The target is a GAF domain-containing protein from Denitrobaculum tricleocarpae: MEPGKRAVCSPSIGTLKPGVSSPAPTPGVPAPRGVGDVMTADKTAHVLDNFAETLSNAPDLHGVFTAAEAVAQTLIGHRLFTIMRFDAARMVVERVHSSNPEAYPIGGRKPKRDSEWRRHVLEEGKVFIGHNSDDIRWVFDDSELILGLGLHAVLNVPIKSAGRIVGTMNLLDRTAHYRARDAEIGAVIAAQLADVLDVSASASD

The starting design is a 68-residue minibinder: GLSRRERRRRRIERMILEALVTALVNLLVALVEAADDGDEDEVEELAEDIEEIAEDIVAIIKVMPRDR

Here is the predicted structure of the unmutated complex.
Amino acid sequence: MEPGKRAVCSPSIGTLKPGVSSPAPTPGVPAPRGVGDVMTADKTAHVLDNFAETLSNAPDLHGVFTAAEAVAQTLIGHRLFTIMRFDAARMVVERVHSSNPEAYPIGGRKPKRDSEWRRHVLEEGKVFIGHNSDDIRWVFDDSELILGLGLHAVLNVPIKSAGRIVGTMNLLDRTAHYRARDAEIGAVIAAQLADVLDVSASASD
Amino acid sequence: GLSRRERRRRRIERMILEALVTALVNLLVALVEAADDGDEDEVEELAEDIEEIAEDIVAIIKVMPRDR
């Protein structure tokens, strides 16, 4: 493992640094993902505006996280979607939402061991894109379970409140699904989750 | 004045633009570093990302209202 190859980028959003080649785009799929033309940009902004309205009307945290899962599916795509709360003082994470609770149940406060990924995502607040199974093994202690579910790519988006990292939004899919433009849309989604995670973090016993 | 819904929509558009511009700056720095390292495959991948991000920037600007 070479510590610097996955964490070269300096700012908090939009970093694509693993040194792993992305496969060629899937032929024959003209799906408008991201904001690539005026119609797609308008639709993306419309979807994100509707998401913001849904959040303001959500009755509870379950409603917030369910809306985030849905908008992330619409704009980016995922086969597994999770939200983790991060307690920086204790260096502990807790899953607060999962699109597959059978495999990835809610709950369980786990210490987060020192790693280049922890420094990159949880401490420096940078997005990480893993493109293949080697990247999955690098990110996840339980990589065999993830790979067994057919999940070979990951997008980890830190959730920031007032300059502090309060959690992550995590999307997994097949090999090479995630691109730099997905990370930027992911950052816009994640930014809208910050307040609900920050308030919850301060309410612990 | 702008309605609450219009103010929220404009904030969303600005957030998108800000994320994309930040990404472009980072990608350009990375491109120079990859070129200095002689990593031709990384240079090509970064160039493709830069093109996509630049297209996204142009597109979102065209959606944003113009004030005169």

The binder's first helix lies against the target's hydrophobic Leu48 and Val188 and acidic Asp49, Glu53 and Glu184. Its second helix turns acidic side chains toward target Arg179 and Arg181. All structures and effects on binding here are a prediction model's presumably reasonable guesses, not measurements.

What happens if binder Glu42 changes to Arg, Glu45 to Thr and Glu52 to Asp? Only Glu52 has steady contacts, pairing with target Arg179 and Arg181.

Result: The predicted effect is positive, and all three substitutions carry forward. Asp52 keeps the salt bridge to target Arg181, binder Glu48 and Asp49 take up target Arg179, and Thr45 hydrogen-bonds to target Ser22's backbone. The redistributed charge pairing may help.

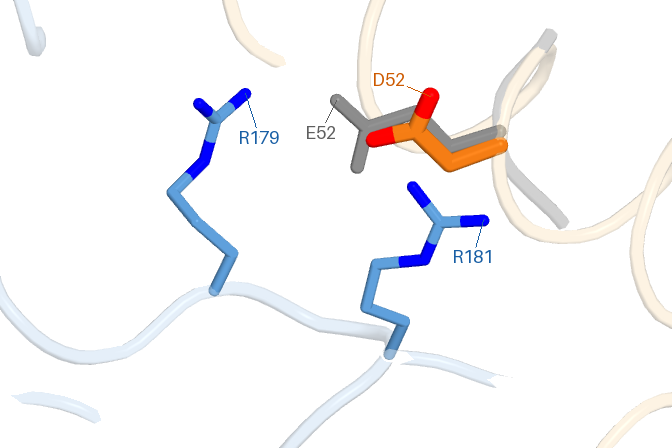
Glu52 to Asp near target Arg179 and Arg181, with the old side chain gray, the new orange and target residues blue. The close-ups each come from a single predicted structure, whose polar contacts are dashed; the text goes by what most predictions agree on, which may be fewer bonds.

How does the binder fare with Arg9 to Gln, Ile12 to Phe and Leu20 to Phe? Arg9 pairs with target Asp42, while Ile12 and Leu20 touch target Leu48 and Glu184, respectively.

Result: This variant is predicted to be strongly deleterious and is discarded. Both rings find hydrophobic partners, but the binder shifts, and salt bridges from its positions 8 and 9 disappear, a plausible cost.

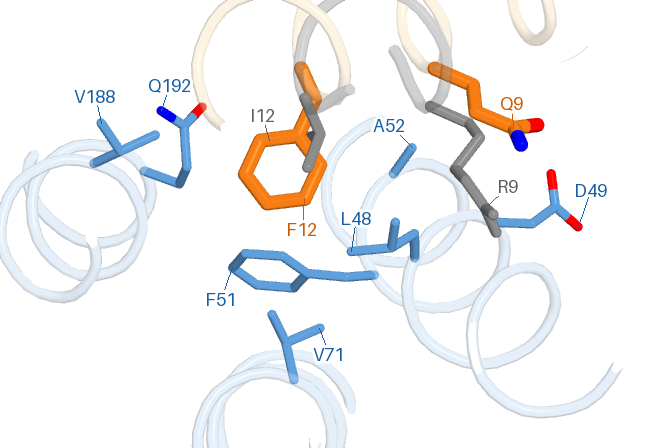
Ile12 to Phe and Arg9 to Gln near target Leu48, Asp49 and Phe51, with the old binder overlaid on the new pose.

What about just Arg9 to Gln and Ile12 to Phe, replacing the same contacts with target Asp42 and Leu48?

Result: The pair is expected to reduce affinity and is dropped. The binder sits differently, with Phe12 against target Phe51 and Leu55. The smaller penalty suggests that Phe20 adds a cost in the previous combination.

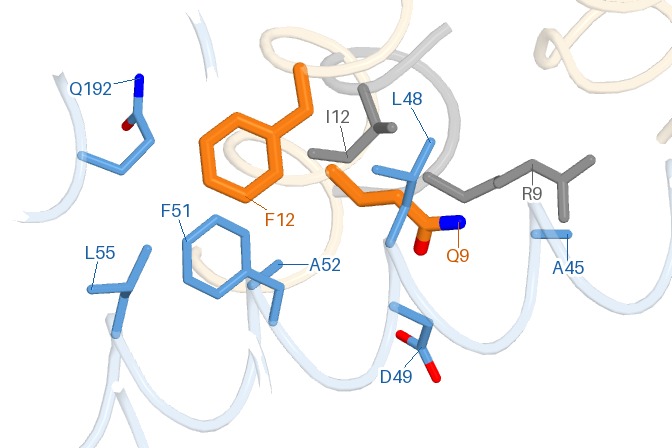
Ile12 to Phe and Arg9 to Gln near target Asp49, Phe51 and Leu55.

What follows from Arg9 to His, Met15 to Val and Asp39 to Gly? Arg9 pairs with target Asp42, Met15 rests on target Val188, and loop residue Asp39 grazes target Ser21.

Result: The predicted effect is strongly negative, so none is kept. The binder cannot be placed reliably, leaving no contacts to explain why.

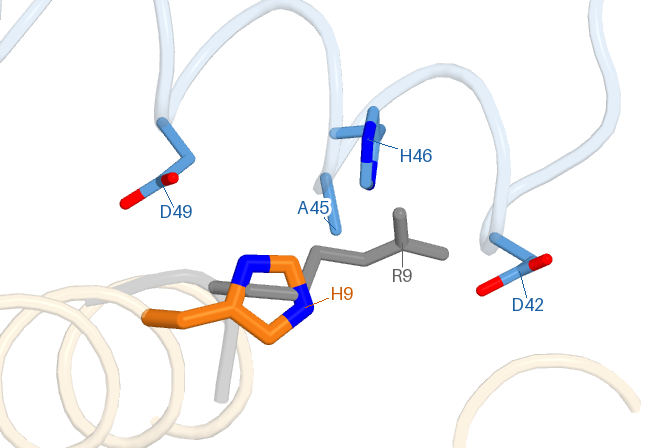
Arg9 to His near target Asp42, Ala45 and Asp49.

In the second helix, what do Ile53 to Val and Ala59 to Thr do? The original residues touch target Arg181 and Asp37, respectively.

Result: They are predicted to diminish binding greatly and are rejected. Thr59 meets target Ala41 in a shifted pose, while binder Val53 and Asp52 both lose target Arg181. A loosened hold on that arginine may be responsible.

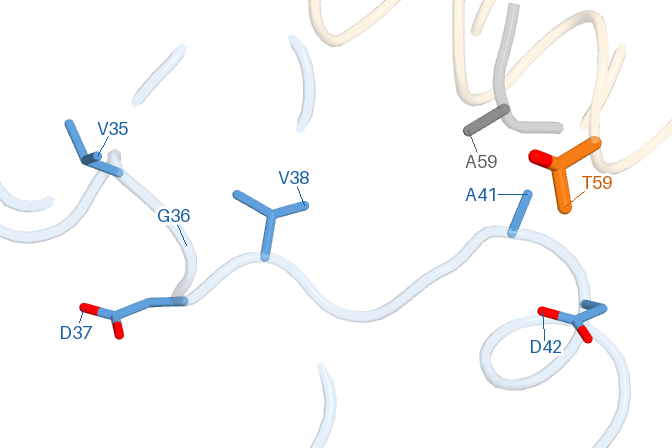
Ala59 to Thr near target Asp37 and Ala41.

How about Ala23 to Lys, Ile53 to Trp and Asp56 to Gln? Ala23 touches target Glu184, Ile53 leans on target Arg181, and Asp56 forms a salt bridge with that arginine.

Result: The set is predicted to be deleterious and is left behind. Lys23 pairs with target Glu184, but the pose changes and Gln56 offers target Arg181 only a hydrogen bond. The new salt bridge apparently cannot offset the rearrangement.

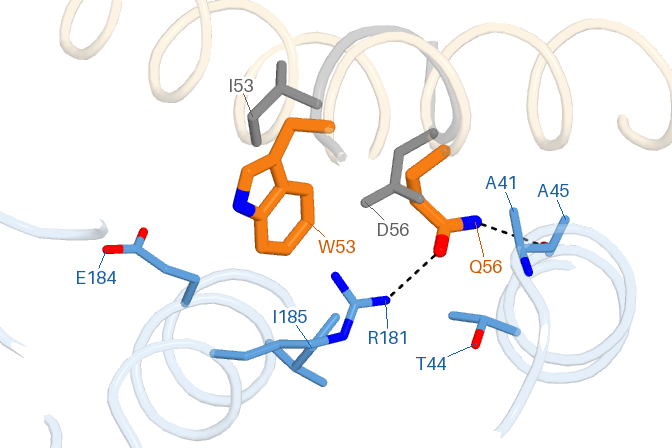
Asp56 to Gln and Ile53 to Trp near target Ala41 and Arg181, with the old binder overlaid on the new pose.

What comes of Arg5 to Val, Ala19 to Ser and Glu44 to Arg? Arg5 engages target Asp49 and Asn50, Ala19 brushes target Glu184 and Val188, and Glu44 has no regular partner.

Result: This variant is expected to enhance affinity and becomes the best design so far. The binder shifts, Val5 lies against target Ala52, Glu53 and Ser56, and Ser19 hydrogen-bonds to target Glu184. Binder Arg9 now pairs with target Asp49, while Arg44 stays free. Any of the new contacts could contribute.

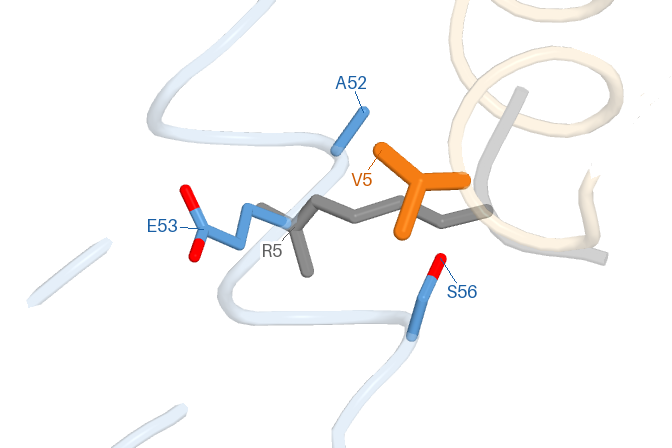
Arg5 to Val near target Ala52, Glu53 and Ser56, with the old binder overlaid on the new pose.

What is the effect of Ile12 to Asn, Ile16 to Phe and Leu20 to His? Ile12 now touches target Phe51 and Gln192, Ile16 target Leu48 and Val188, and Leu20 target Glu184.

Result: Predicted binding diminishes sharply, and the variant is abandoned. No reliable pose emerges, though adding polarity and bulk to a snug hydrophobic patch could spoil its fit.

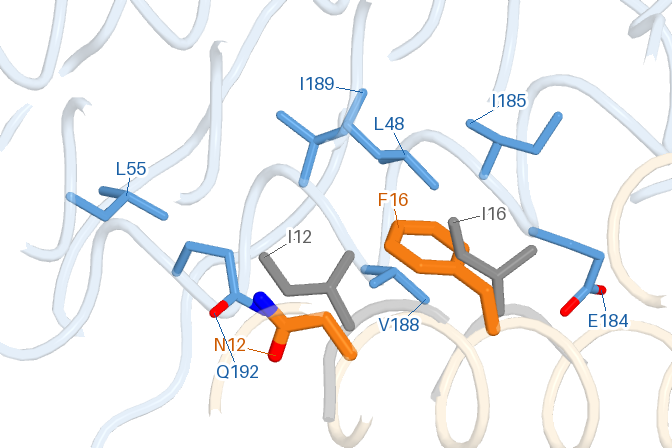
Ile16 to Phe and Ile12 to Asn near target Leu48, Val188 and Gln192, with the variant overlaid on the earlier pose.

Where do Ser19 to Met and Glu48 to His lead? Ser19 hydrogen-bonds to target Glu184, and Glu48 only skims target Arg179.

Result: The predicted effect is very negative, and neither stays. The binder relocates, with Met19 against target Leu61, Arg85, Val96 and Leu197. Methionine may be too large for the serine's niche.

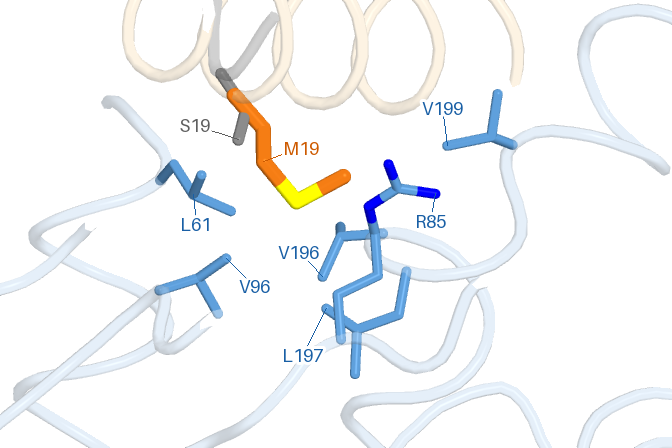
Ser19 to Met near target Leu61, Val96 and Leu197, with the old binder overlaid on the new pose.

What if Glu48 changes to Pro and Ala59 to Gln? Glu48 lightly touches target Arg179, and Ala59 now rests on target Met39 and Thr40.

Result: Affinity is expected to fall steeply, so both are set aside. In a different pose, Pro48 has no lasting contact and Gln59 just reaches target Ala203. Proline may distort the second helix, though its effect is not isolated.

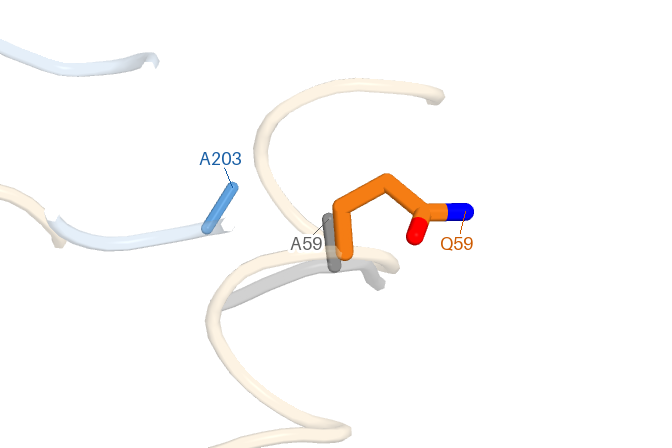
Ala59 to Gln near target Ala203, with the old binder overlaid on the new pose.

How do Ile16 to Trp, Asp41 to Glu and Asp56 to Ala fare? Ile16 sits on target Leu48 and Val188, Asp41 lacks a steady partner, and Asp56 holds target Met39 and Arg181.

Result: They are predicted to be highly deleterious and are not retained. Trp16 keeps the hydrophobic contacts and adds target Gln192, but the binder shifts and Ala56 holds nothing. Either the added bulk or the lost salt bridge could be responsible.

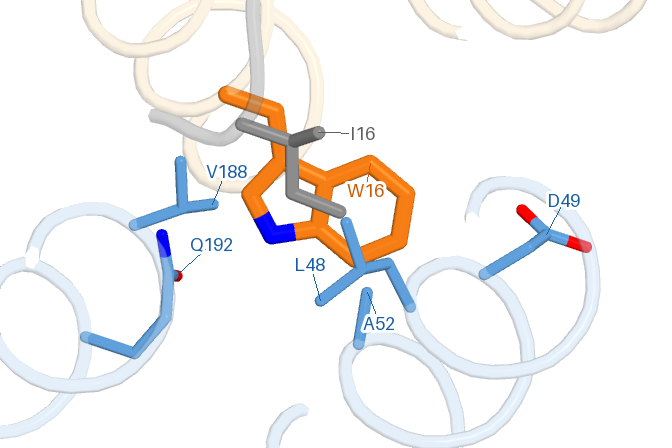
Ile16 to Trp near target Leu48, Val188 and Gln192, with the old binder overlaid on the new pose.

What about Arg9 to Lys and Asp49 to Pro? Binder Arg9 pairs with target Asp49, while the binder's own Asp49 pairs with target Arg179.

Result: A large negative effect is predicted, and the best design so far stands. Both salt bridges vanish in a new pose, with Lys9 unengaged and Pro49 on target Arg109. Proline's poor fit in helices or lysine's shorter reach may matter.

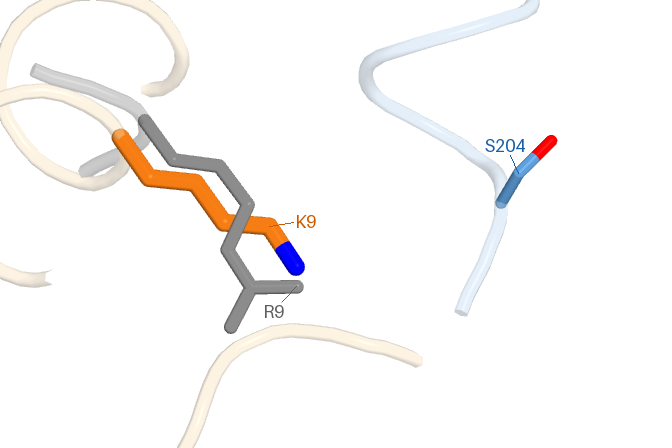
Arg9 to Lys near target Ser204, with the old binder overlaid on the new pose.

What do Glu13 to Lys and Glu55 to Gly bring? These glutamates make only glancing contact with target Leu48 and Val38, respectively.

Result: The pair is predicted to boost binding and carries forward. Lys13 lies along target Leu48 and pairs with target Asp49, binder Arg9 gains target Glu53, and Gly55 has no steady contact. Reversing a negative charge beside this acidic patch is the likeliest explanation.

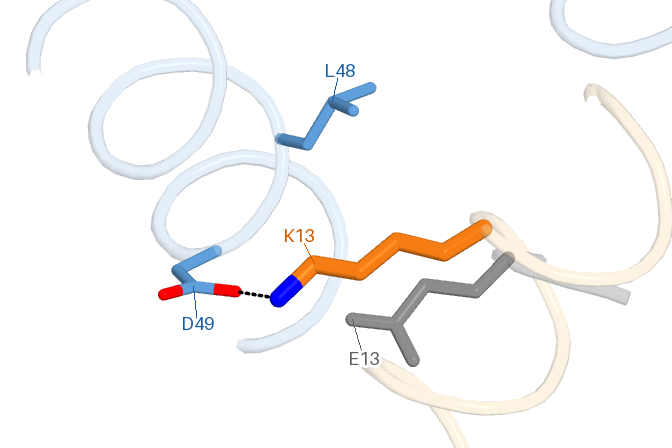
Glu13 to Lys near target Leu48 and Asp49.

How does this design respond to Ile12 to Phe and Asp67 to Glu? Ile12 touches target Phe51, Ala52 and Gln192, while loop residue Asp67 has no consistent partner.

Result: The predicted effect is negative, and both are dropped. Phe12 reaches target Val71 and Ile189, but the pose shifts, Arg9 loses its bonds to target Asp49, and binder Ile16 leaves target Leu48. The ring seems to gain contacts at its neighbors' expense.

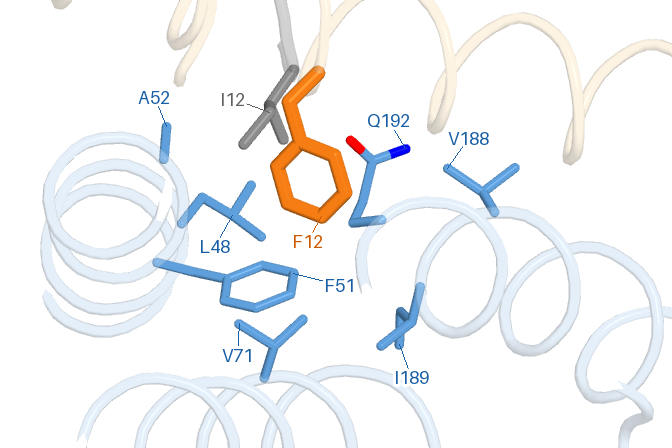
Ile12 to Phe near target Phe51, Val71 and Ile189.

What happens with Arg9 to Gln, Leu20 to Phe and Ala23 to Gly? Arg9 pairs with target Asp49 and Glu53, while Ala23 and, faintly, Leu20 touch target Glu184.

Result: The variant is predicted to be roughly neutral and is not adopted. Gln9 and Gly23 make little contact, but Phe20 meets target Arg181, Glu184 and Ile185. As the pose shifts, binder Arg8 takes over both salt bridges, which may compensate.

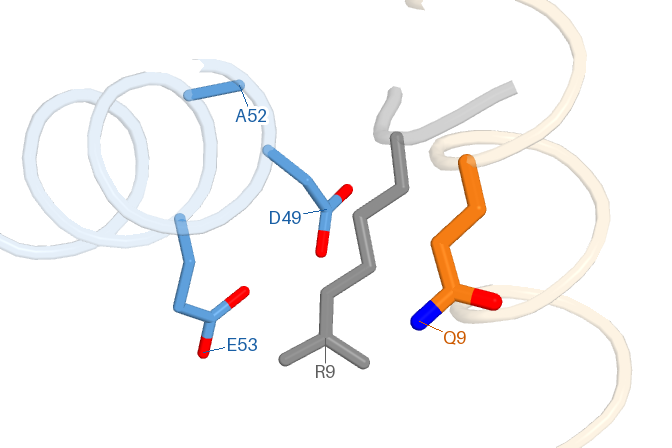
Arg9 to Gln near target Asp49, Ala52 and Glu53.

The best design overall combines Arg5 to Val, Glu13 to Lys, Ala19 to Ser, Glu42 to Arg, Glu44 to Arg, Glu45 to Thr, Glu52 to Asp and Glu55 to Gly. It has a confidently modelled interface and is predicted to bind far better than the start: GLSRVERRRRRIKRMILESLVTALVNLLVALVEAADDGDEDRVRTLAEDIEDIAGDIVAIIKVMPRDR

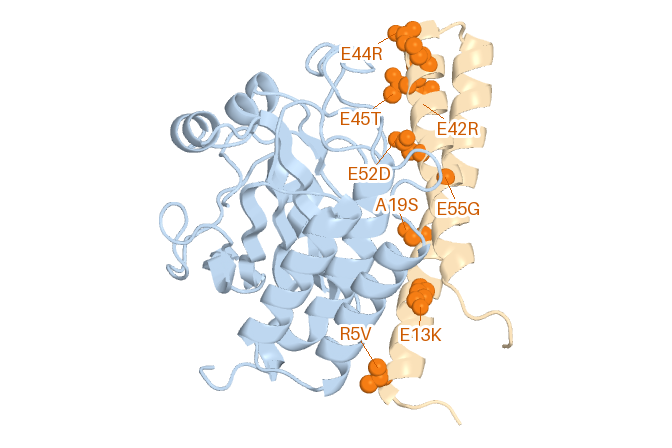
The final complex, with the target pale blue, the binder pale orange and side chains that differ from the start as orange spheres.

Against this target, the predictions favor a hydrophobic center flanked by complementary charges. On the binder's first helix, medium-sized Ile12, Met15 and Ile16 cover target Leu48, Phe51 and Val188. Positive side chains at binder positions 9 and 13 meet target Asp49 and Glu53, although Arg8 can apparently stand in for Arg9. Binder Val5 lies against target Glu53 and Ser56, and small, polar Ser19 suits target Glu184. On the second helix, acidic residues at 48, 49, 52 and 56 engage target Arg179 and Arg181, supported by binder Ile53.

The predictions disfavor variants with aromatic residues at binder positions 12 or 16, methionine at 19, proline in the second helix, or no negative charge at 56. These substitutions all come with others, so their individual costs remain inferences. Extra contacts at one position seem to help only when the whole interface can accommodate them.